Substitutions in a minibinder against Entamoeba S-phase kinase-associated protein 1A

The starting design is a 66-residue helical minibinder that sits on a largely helical surface of the putative S-phase kinase-associated protein 1A from Entamoeba. All structures here are computed, and each change in binding is a prediction that no measurement has confirmed.

Target sequence: MAAQNVIIESCDKTTFTVTEACANQSVLVQSLMKERSSADEPIPITNVSKEIMEQIIRWMNYHNEHPHMYNEKPEDRCRISSIQPWDVQFCEELEKDVLFQVFRGAIFMQIPMLIESCARCIAKHLVGKLPAEMREYLNEQDEYTPEELEELKKKFAH

Starting design: MLTFKEFLKILGIENDKEKAEDFEKFYLIYKYAEKKFSKEEIAEIVYEFLKNYPKEKDKLLKYINK

Structure prediction before any mutation:
Amino acid sequence: MAAQNVIIESCDKTTFTVTEACANQSVLVQSLMKERSSADEPIPITNVSKEIMEQIIRWMNYHNEHPHMYNEKPEDRCRISSIQPWDVQFCEELEKDVLFQVFRGAIFMQIPMLIESCARCIAKHLVGKLPAEMREYLNEQDEYTPEELEELKKKFAH
Amino acid sequence: MLTFKEFLKILGIENDKEKAEDFEKFYLIYKYAEKKFSKEEIAEIVYEFLKNYPKEKDKLLKYINK
């Protein structure tokens, strides 16, 4: 039997067509493919928007065509060593909020290599920052005030 | 939410003054990340920012996955 295409649907009802091999990089999509009534039935991904799905599928297509050498018994160093320059550039070219949403989408869709690439990029941005810069990088919604930061510093002292 | 002292205790370094000072930045990363991300997301980020401190990383991951 010929390999067939899989239709993935973002939360805004935009559809994306990929091969089964490409889709199998997502443990979630792989599992849902088994539950379809027909190959033409879209697989809905209810918390990933069109824009974010475009990035996830771009990543999935690249790695379907350029497989990673993955160590089945990875230590931390082995996981990091599987990251290619393309993955670094992929994450770095994304705007911050897009990167966070791709990271969340990768976790939801269970795409291990994409999770790792996003987490590395986020961690890289955080490690070199001052506290105020970390807060700004992580969120517009849940920011400590200068007073709250001073209160935290007092807690460090005791 | 953890205090810095509690964070150091979880990592087993509360009595190591030099390492405790170095870990202030990691406490802040964890604390701010906890406000933004779920426990699963935090664990993936912790894996990367404590990669050079495997003992402390393992203890924090154990705490998060509790």

Below, residues numbered up to 66 are the binder's, and all higher numbers are the target's. On the binder's second helix, Leu28, Ile29 and Tyr32 cover the target from Leu126 to Phe156, including Met134 and Tyr144. Lys36 and the loop residue Phe37 meet Phe100. On the third helix, Glu41, Glu44 and Ile45 surround Phe103, with Glu41 forming a salt bridge to Arg104 and Glu44 one to Arg79. Glu48 lies against Ala119, Arg120 and Ala123.

Mutant 1. Once alanine in place of Ile45 and aspartate in place of Glu48 are adopted, the binder is predicted to bind far more loosely. The mutant has no reliable pose, so its contacts are unknown. Ile45 lies against the target's Phe103 and Ile122, and Glu48 against Ala119 to Ala123. Both replacements are shorter and may leave that surface uncovered. The starting design stays.

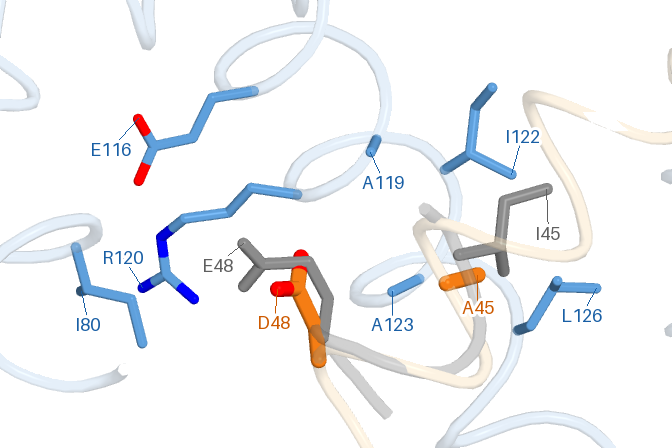
Alanine at 45 and aspartate at 48, overlaid on the earlier pose near Arg120 and Ile122, with old side chains gray, new ones orange and target residues blue. Only one of the repeated predictions is pictured each time, with dashes for its possible hydrogen bonds; a bond that most other predictions lack is treated as absent in the text.

Mutant 2. When tryptophan in place of Leu28 and leucine in place of Ala43 are introduced, predicted binding improves. Position 28 trades the target's Pro131 and Phe156 for Met134, whose flexible sulfur-bearing chain suits an aromatic ring. Position 43 has no lasting target contact either way. Lys35 gains a salt bridge to Glu143 and Lys36 a hydrogen bond to the Leu138 backbone, while Phe37, Glu40 and Glu48 lose some packing. Neither substitution is isolated, and both carry forward as the best design so far.

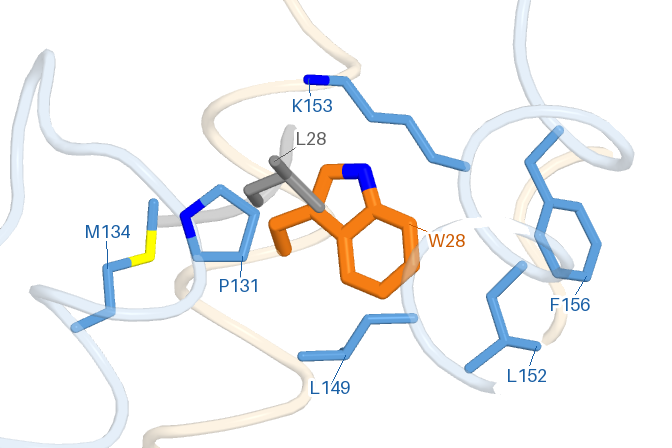
Tryptophan in place of Leu28, with the target's Pro131, Met134, Leu152 and Phe156.

Mutant 3. The thing to know about isoleucine in place of Tyr32 with alanine in place of Phe49 is that the pair greatly strengthens the predicted interaction. Ile32 touches the same residues as the tyrosine it replaces: Pro131, Met134, Arg135 and Tyr144. Phe49 has no stable target contact, while Ala49 grazes Ala123 and Val127. Glu48 now rests on Glu116 and Ala119, though Trp28 leaves Met134 and Lys36 loses packing on Leu138. Shedding two bulky rings may let the helices seat more closely, but the credit cannot be divided. Both substitutions join the best design so far.

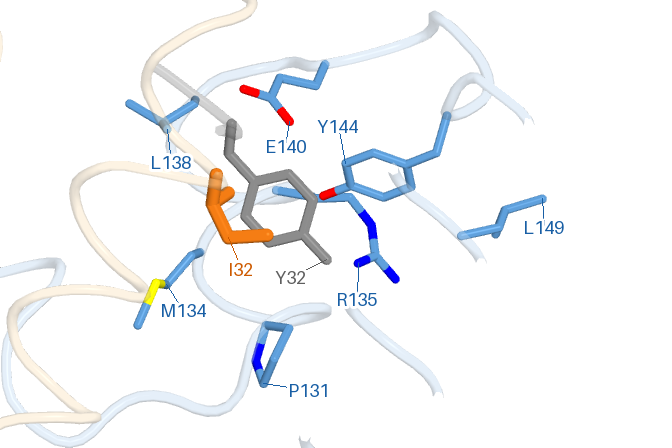
Isoleucine in place of Tyr32, with the target's Pro131, Met134, Arg135 and Tyr144.

Mutant 4. Once lysine replaces Ile32 and aspartate replaces Glu41, the binder is expected to hold the target far more loosely. No dependable pose emerges. Lysine would bring a positive charge to a mostly nonpolar patch beside the target's Arg135. Aspartate keeps the charge of Glu41 but may be too short both to pair with Arg104 and to cover Phe103 and Ile107. Neither is kept.

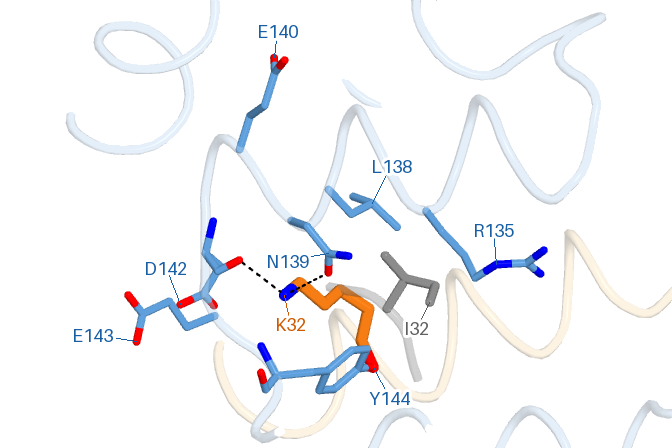
Lysine in place of Ile32, with the target's Arg135, Leu138 and Tyr144.

Mutant 5. When lysine in place of Glu44 and aspartate in place of Glu48 enter the best design so far, computed binding declines steeply. The mutant cannot be placed with confidence. In the current design, Glu44 pairs with the target's Arg77 and Glu48 with Arg120. Reversing one charge and shortening the other side chain plausibly disturbs both salt bridges, and the pair is dropped.

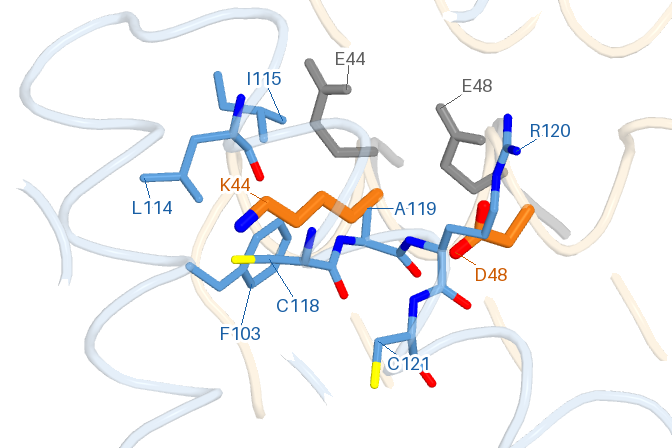
Lysine at 44 and aspartate at 48, overlaid on the earlier pose near Phe103, Ile115 and Arg120.

Mutant 6. Aspartate in place of Glu48, with glutamate in place of Leu61, greatly weakens the modelled interaction. Asp48 keeps the salt bridge to Arg120 but loses the packing against Glu116, Ala119 and Arg120, which suggests that length matters here as well as charge. Position 61 only brushes Arg77 before and after, although losing a leucine could also unsettle the binder's fold. Both are discarded.

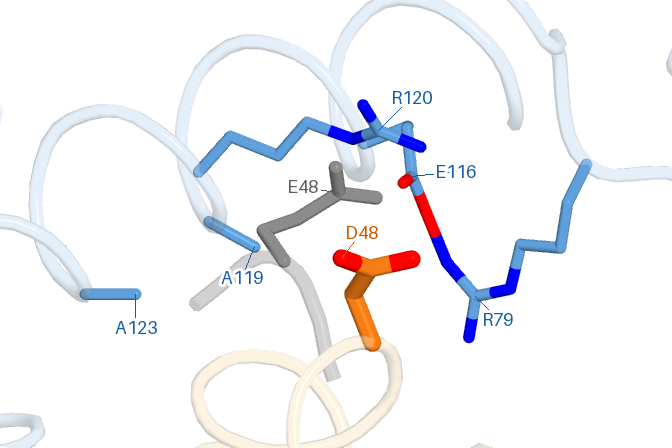
Aspartate in place of Glu48, with the target's Glu116, Ala119 and Arg120.

Mutant 7. Once glutamine in place of Glu41 and threonine in place of Ile45 are adopted, the predicted hold on the target is far looser. There is no trustworthy pose to inspect. Glutamine has the length of glutamate but no charge to offer Arg104. Threonine is branched like isoleucine but puts a hydroxyl by Phe103, Ile122 and Ala123. Either could be responsible, and neither carries forward.

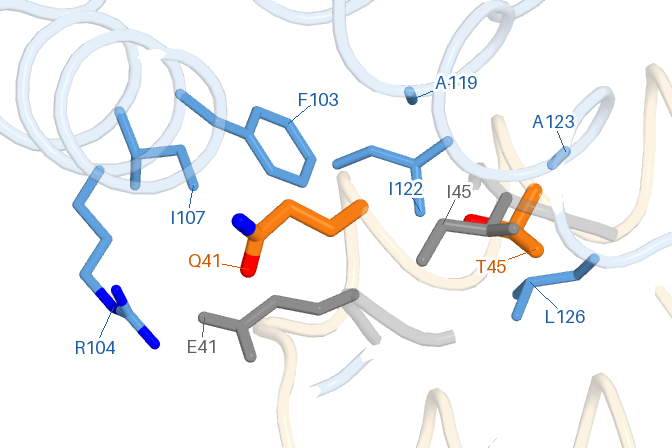
Glutamine at 41 and threonine at 45, with the target's Phe103, Arg104 and Ile122.

Mutant 8. When proline in place of Glu41 and glutamate in place of Lys57 are introduced, predicted binding falls sharply. Pro41 retains Ile107 but gives up Phe103 and the Arg104 salt bridge, and proline may also strain the helix. Glu44 comes off Phe103 too. Glu57 removes a like-charge approach to Arg120 but forms no steady contact, and new packing by Lys36 and Phe37 does not compensate. The best design so far is unchanged.

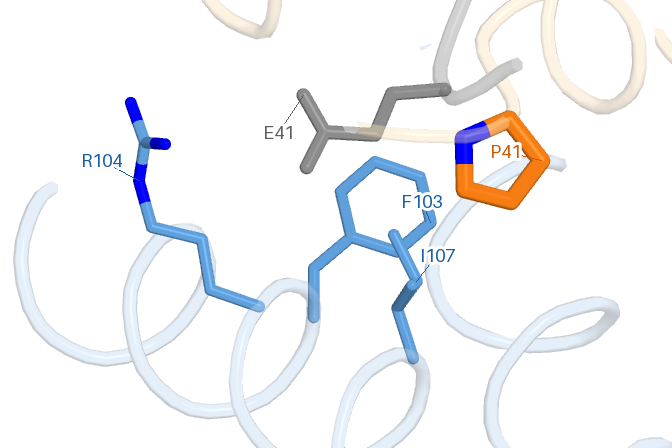
Proline in place of Glu41, with the target's Phe103, Arg104 and Ile107.

Mutant 9. The thing to know about arginine in place of Lys31 with methionine in place of Glu44 is that they weaken the computed interaction. Position 31 has no steady hold on the target in either form. Met44 finds Ile107 but loses the Arg77 salt bridge and the packing on Phe103 and Ile115. A nonpolar side chain seems a poor exchange for an acid here, and the mutant is set aside.

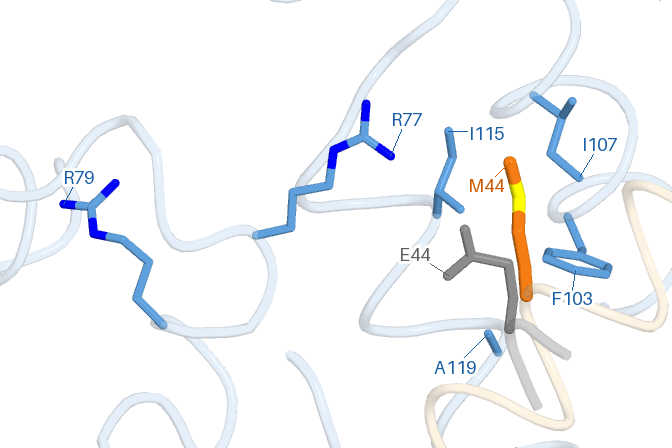
Methionine in place of Glu44, with the target's Arg77, Phe103, Ile107 and Ile115.

Mutant 10. Once methionine replaces Ile29 and leucine replaces Lys35, the binder is predicted to bind much more loosely. Its position on the target is uncertain. Ile29 fits against Leu126, Val127 and Met134, where an unbranched chain may sit less well. Lys35 lies on Tyr144 and now pairs with Glu148, a charge interaction leucine cannot make. Both original residues stay.

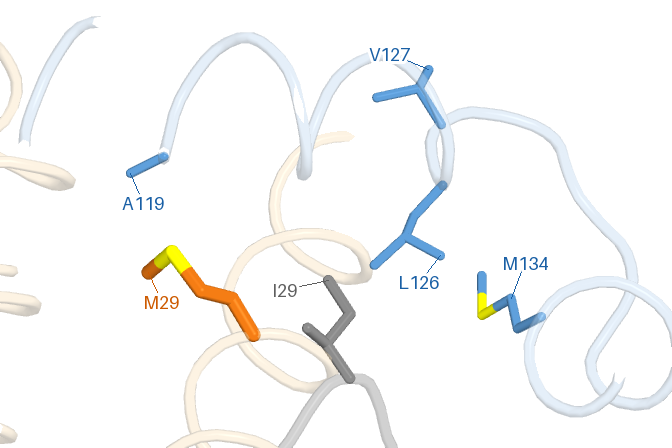
Methionine in place of Ile29, with the target's Leu126, Val127 and Met134.

Mutant 11. When valine in place of Glu48 and isoleucine in place of Ala49 are introduced, modelled binding declines heavily. Val48 still touches Ala119 and Arg120 but has no salt bridge. Ile49 presses on Ala123, while Ile45 loses that residue, Glu44 loses Arg77 and Ile32 loses Arg135. The extra bulk at 49 may shift the helix, though the missing acid could equally be the cause. Neither is retained.

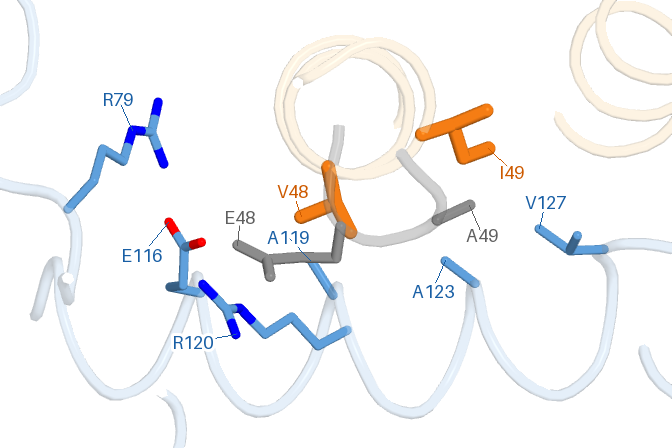
Valine at 48 and isoleucine at 49, with the target's Ala119, Arg120 and Ala123.

Mutant 12. Tryptophan in place of Lys25, with arginine in place of Glu41, greatly weakens the predicted interaction. No convincing pose results. Lys25 only skims Met134, so its contacts say little about the tryptophan. Arginine at 41 would face the target's Arg104, probably turning attraction into repulsion. The pair is left behind.

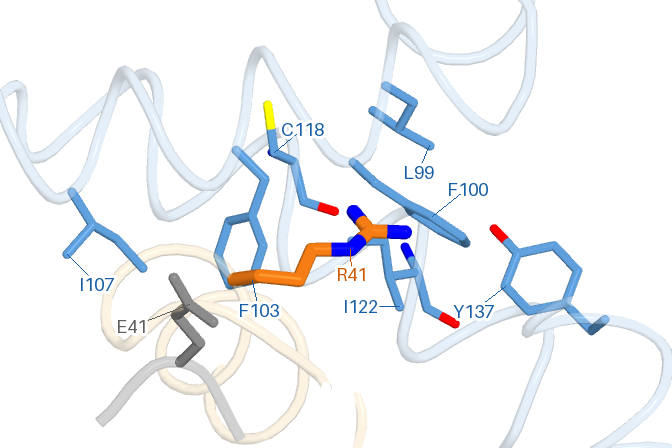
Arginine in place of Glu41, overlaid on the earlier pose near Phe100, Phe103 and Ile107.

Mutant 13. Once tyrosine in place of Ile32 and serine in place of Lys36 are adopted, expected binding is far looser. The pose is unresolved. Tyr32 is compatible with a defined pose in the earlier designs, which casts some suspicion on serine, likely too short to cover Phe100 or reach the Leu138 backbone as Lys36 does. The tyrosine may still contribute, and neither is kept.

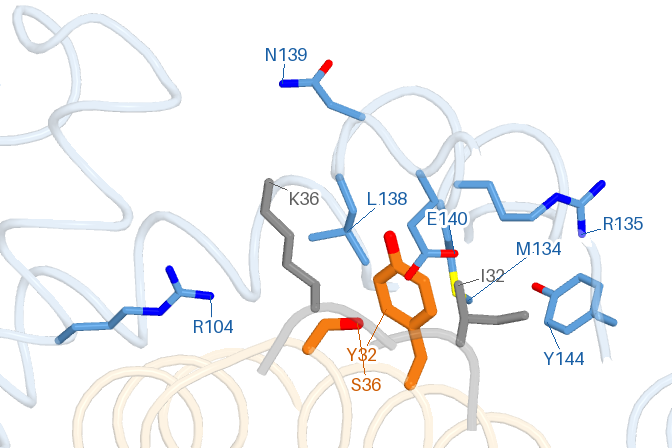
Tyrosine at 32 and serine at 36, overlaid on the earlier pose near Arg104, Met134 and Leu138.

Mutant 14. When glutamate in place of Phe4 and arginine in place of Glu40 are introduced, predicted binding holds about steady. Position 4 loses only a glancing contact with Lys155. Arg40 rests on Ile107 as the glutamate does, despite bringing a like charge near Arg79, and Ile32 slips off Arg135. Position 40 may need a long side chain more than a particular charge. The best design so far stands.

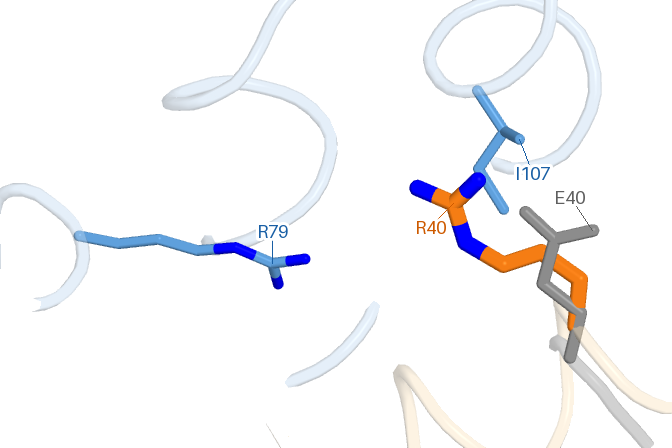
Arginine in place of Glu40, with the target's Arg79 and Ile107.

Mutant 15. The thing to know about arginine in place of Lys36 with tyrosine in place of Phe37 is that they severely weaken the computed interaction. The binder finds no settled position. Both substitutions are conservative, but arginine has a broader tip to fit by the Leu138 backbone, and tyrosine adds a hydroxyl where Phe37 nestles among Phe100, Phe103 and Arg104. This region may have little room to spare. Both are dropped.

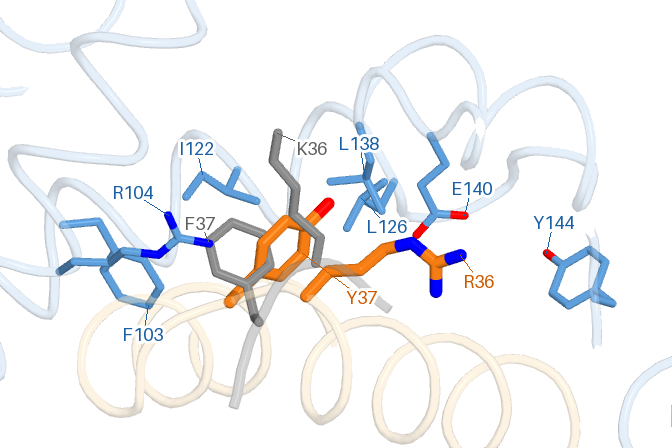
Arginine at 36 and tyrosine at 37, overlaid on the earlier pose near Phe103, Arg104 and Leu138.

Mutant 16. Once histidine replaces Glu44 and isoleucine replaces Lys57, the binder is predicted to bind far more loosely. His44 keeps Phe103 and Ile115 and adds Ile107, but the Arg77 salt bridge is gone, suggesting that packing cannot stand in for the charge. Ile57 ends the like-charge approach to Arg120 without making a lasting contact, and Glu48 comes off Glu116. Neither carries forward.

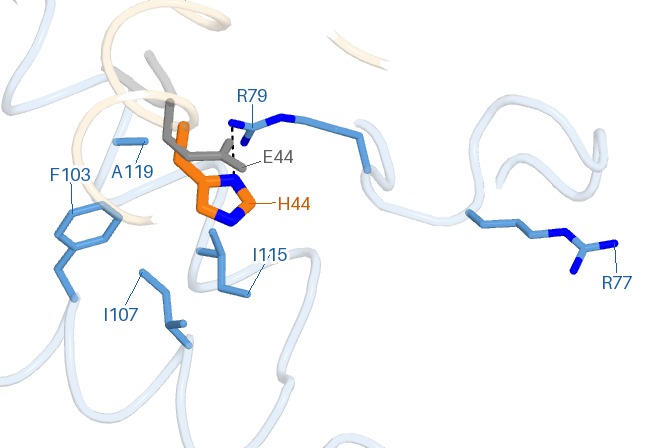
Histidine in place of Glu44, with the target's Arg77, Phe103, Ile107 and Ile115.

The best design overall is mutant 3, which carries Trp28, Ile32, Leu43 and Ala49. It is predicted to bind far better than the start, with a confidently modelled interface in which Trp28 rests on Leu152 and Glu24 pairs with Lys155.

Final design: MLTFKEFLKILGIENDKEKAEDFEKFYWIYKIAEKKFSKEEILEIVYEALKNYPKEKDKLLKYINK

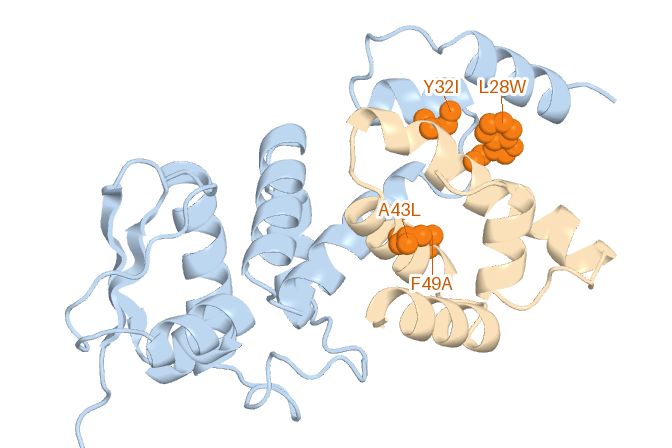
The final complex, with the target pale blue, the binder pale orange and side chains that differ from the start as orange spheres.

Because every mutant changes two positions, the preferences for single residues are inferences. The predictions favor glutamates at binder positions 41, 44 and 48, long enough to lie along the target while pairing with its Arg104, Arg77 and Arg120. They favor nonpolar cover from Phe37 and Ile45 around Phe103, and from Ile29 and Ile32 around Met134, with tryptophan at 28 and a small residue at 49. Lysines suit position 35, by Tyr144 and Glu148, and position 36, by Phe100 and the Leu138 backbone. Positions 4 and 40 appear more forgiving. The predictions weigh against shortening, neutralizing or reversing the three glutamates, putting small or polar residues at 45 or a charge at 32, and making even conservative changes at 36 and 37 together.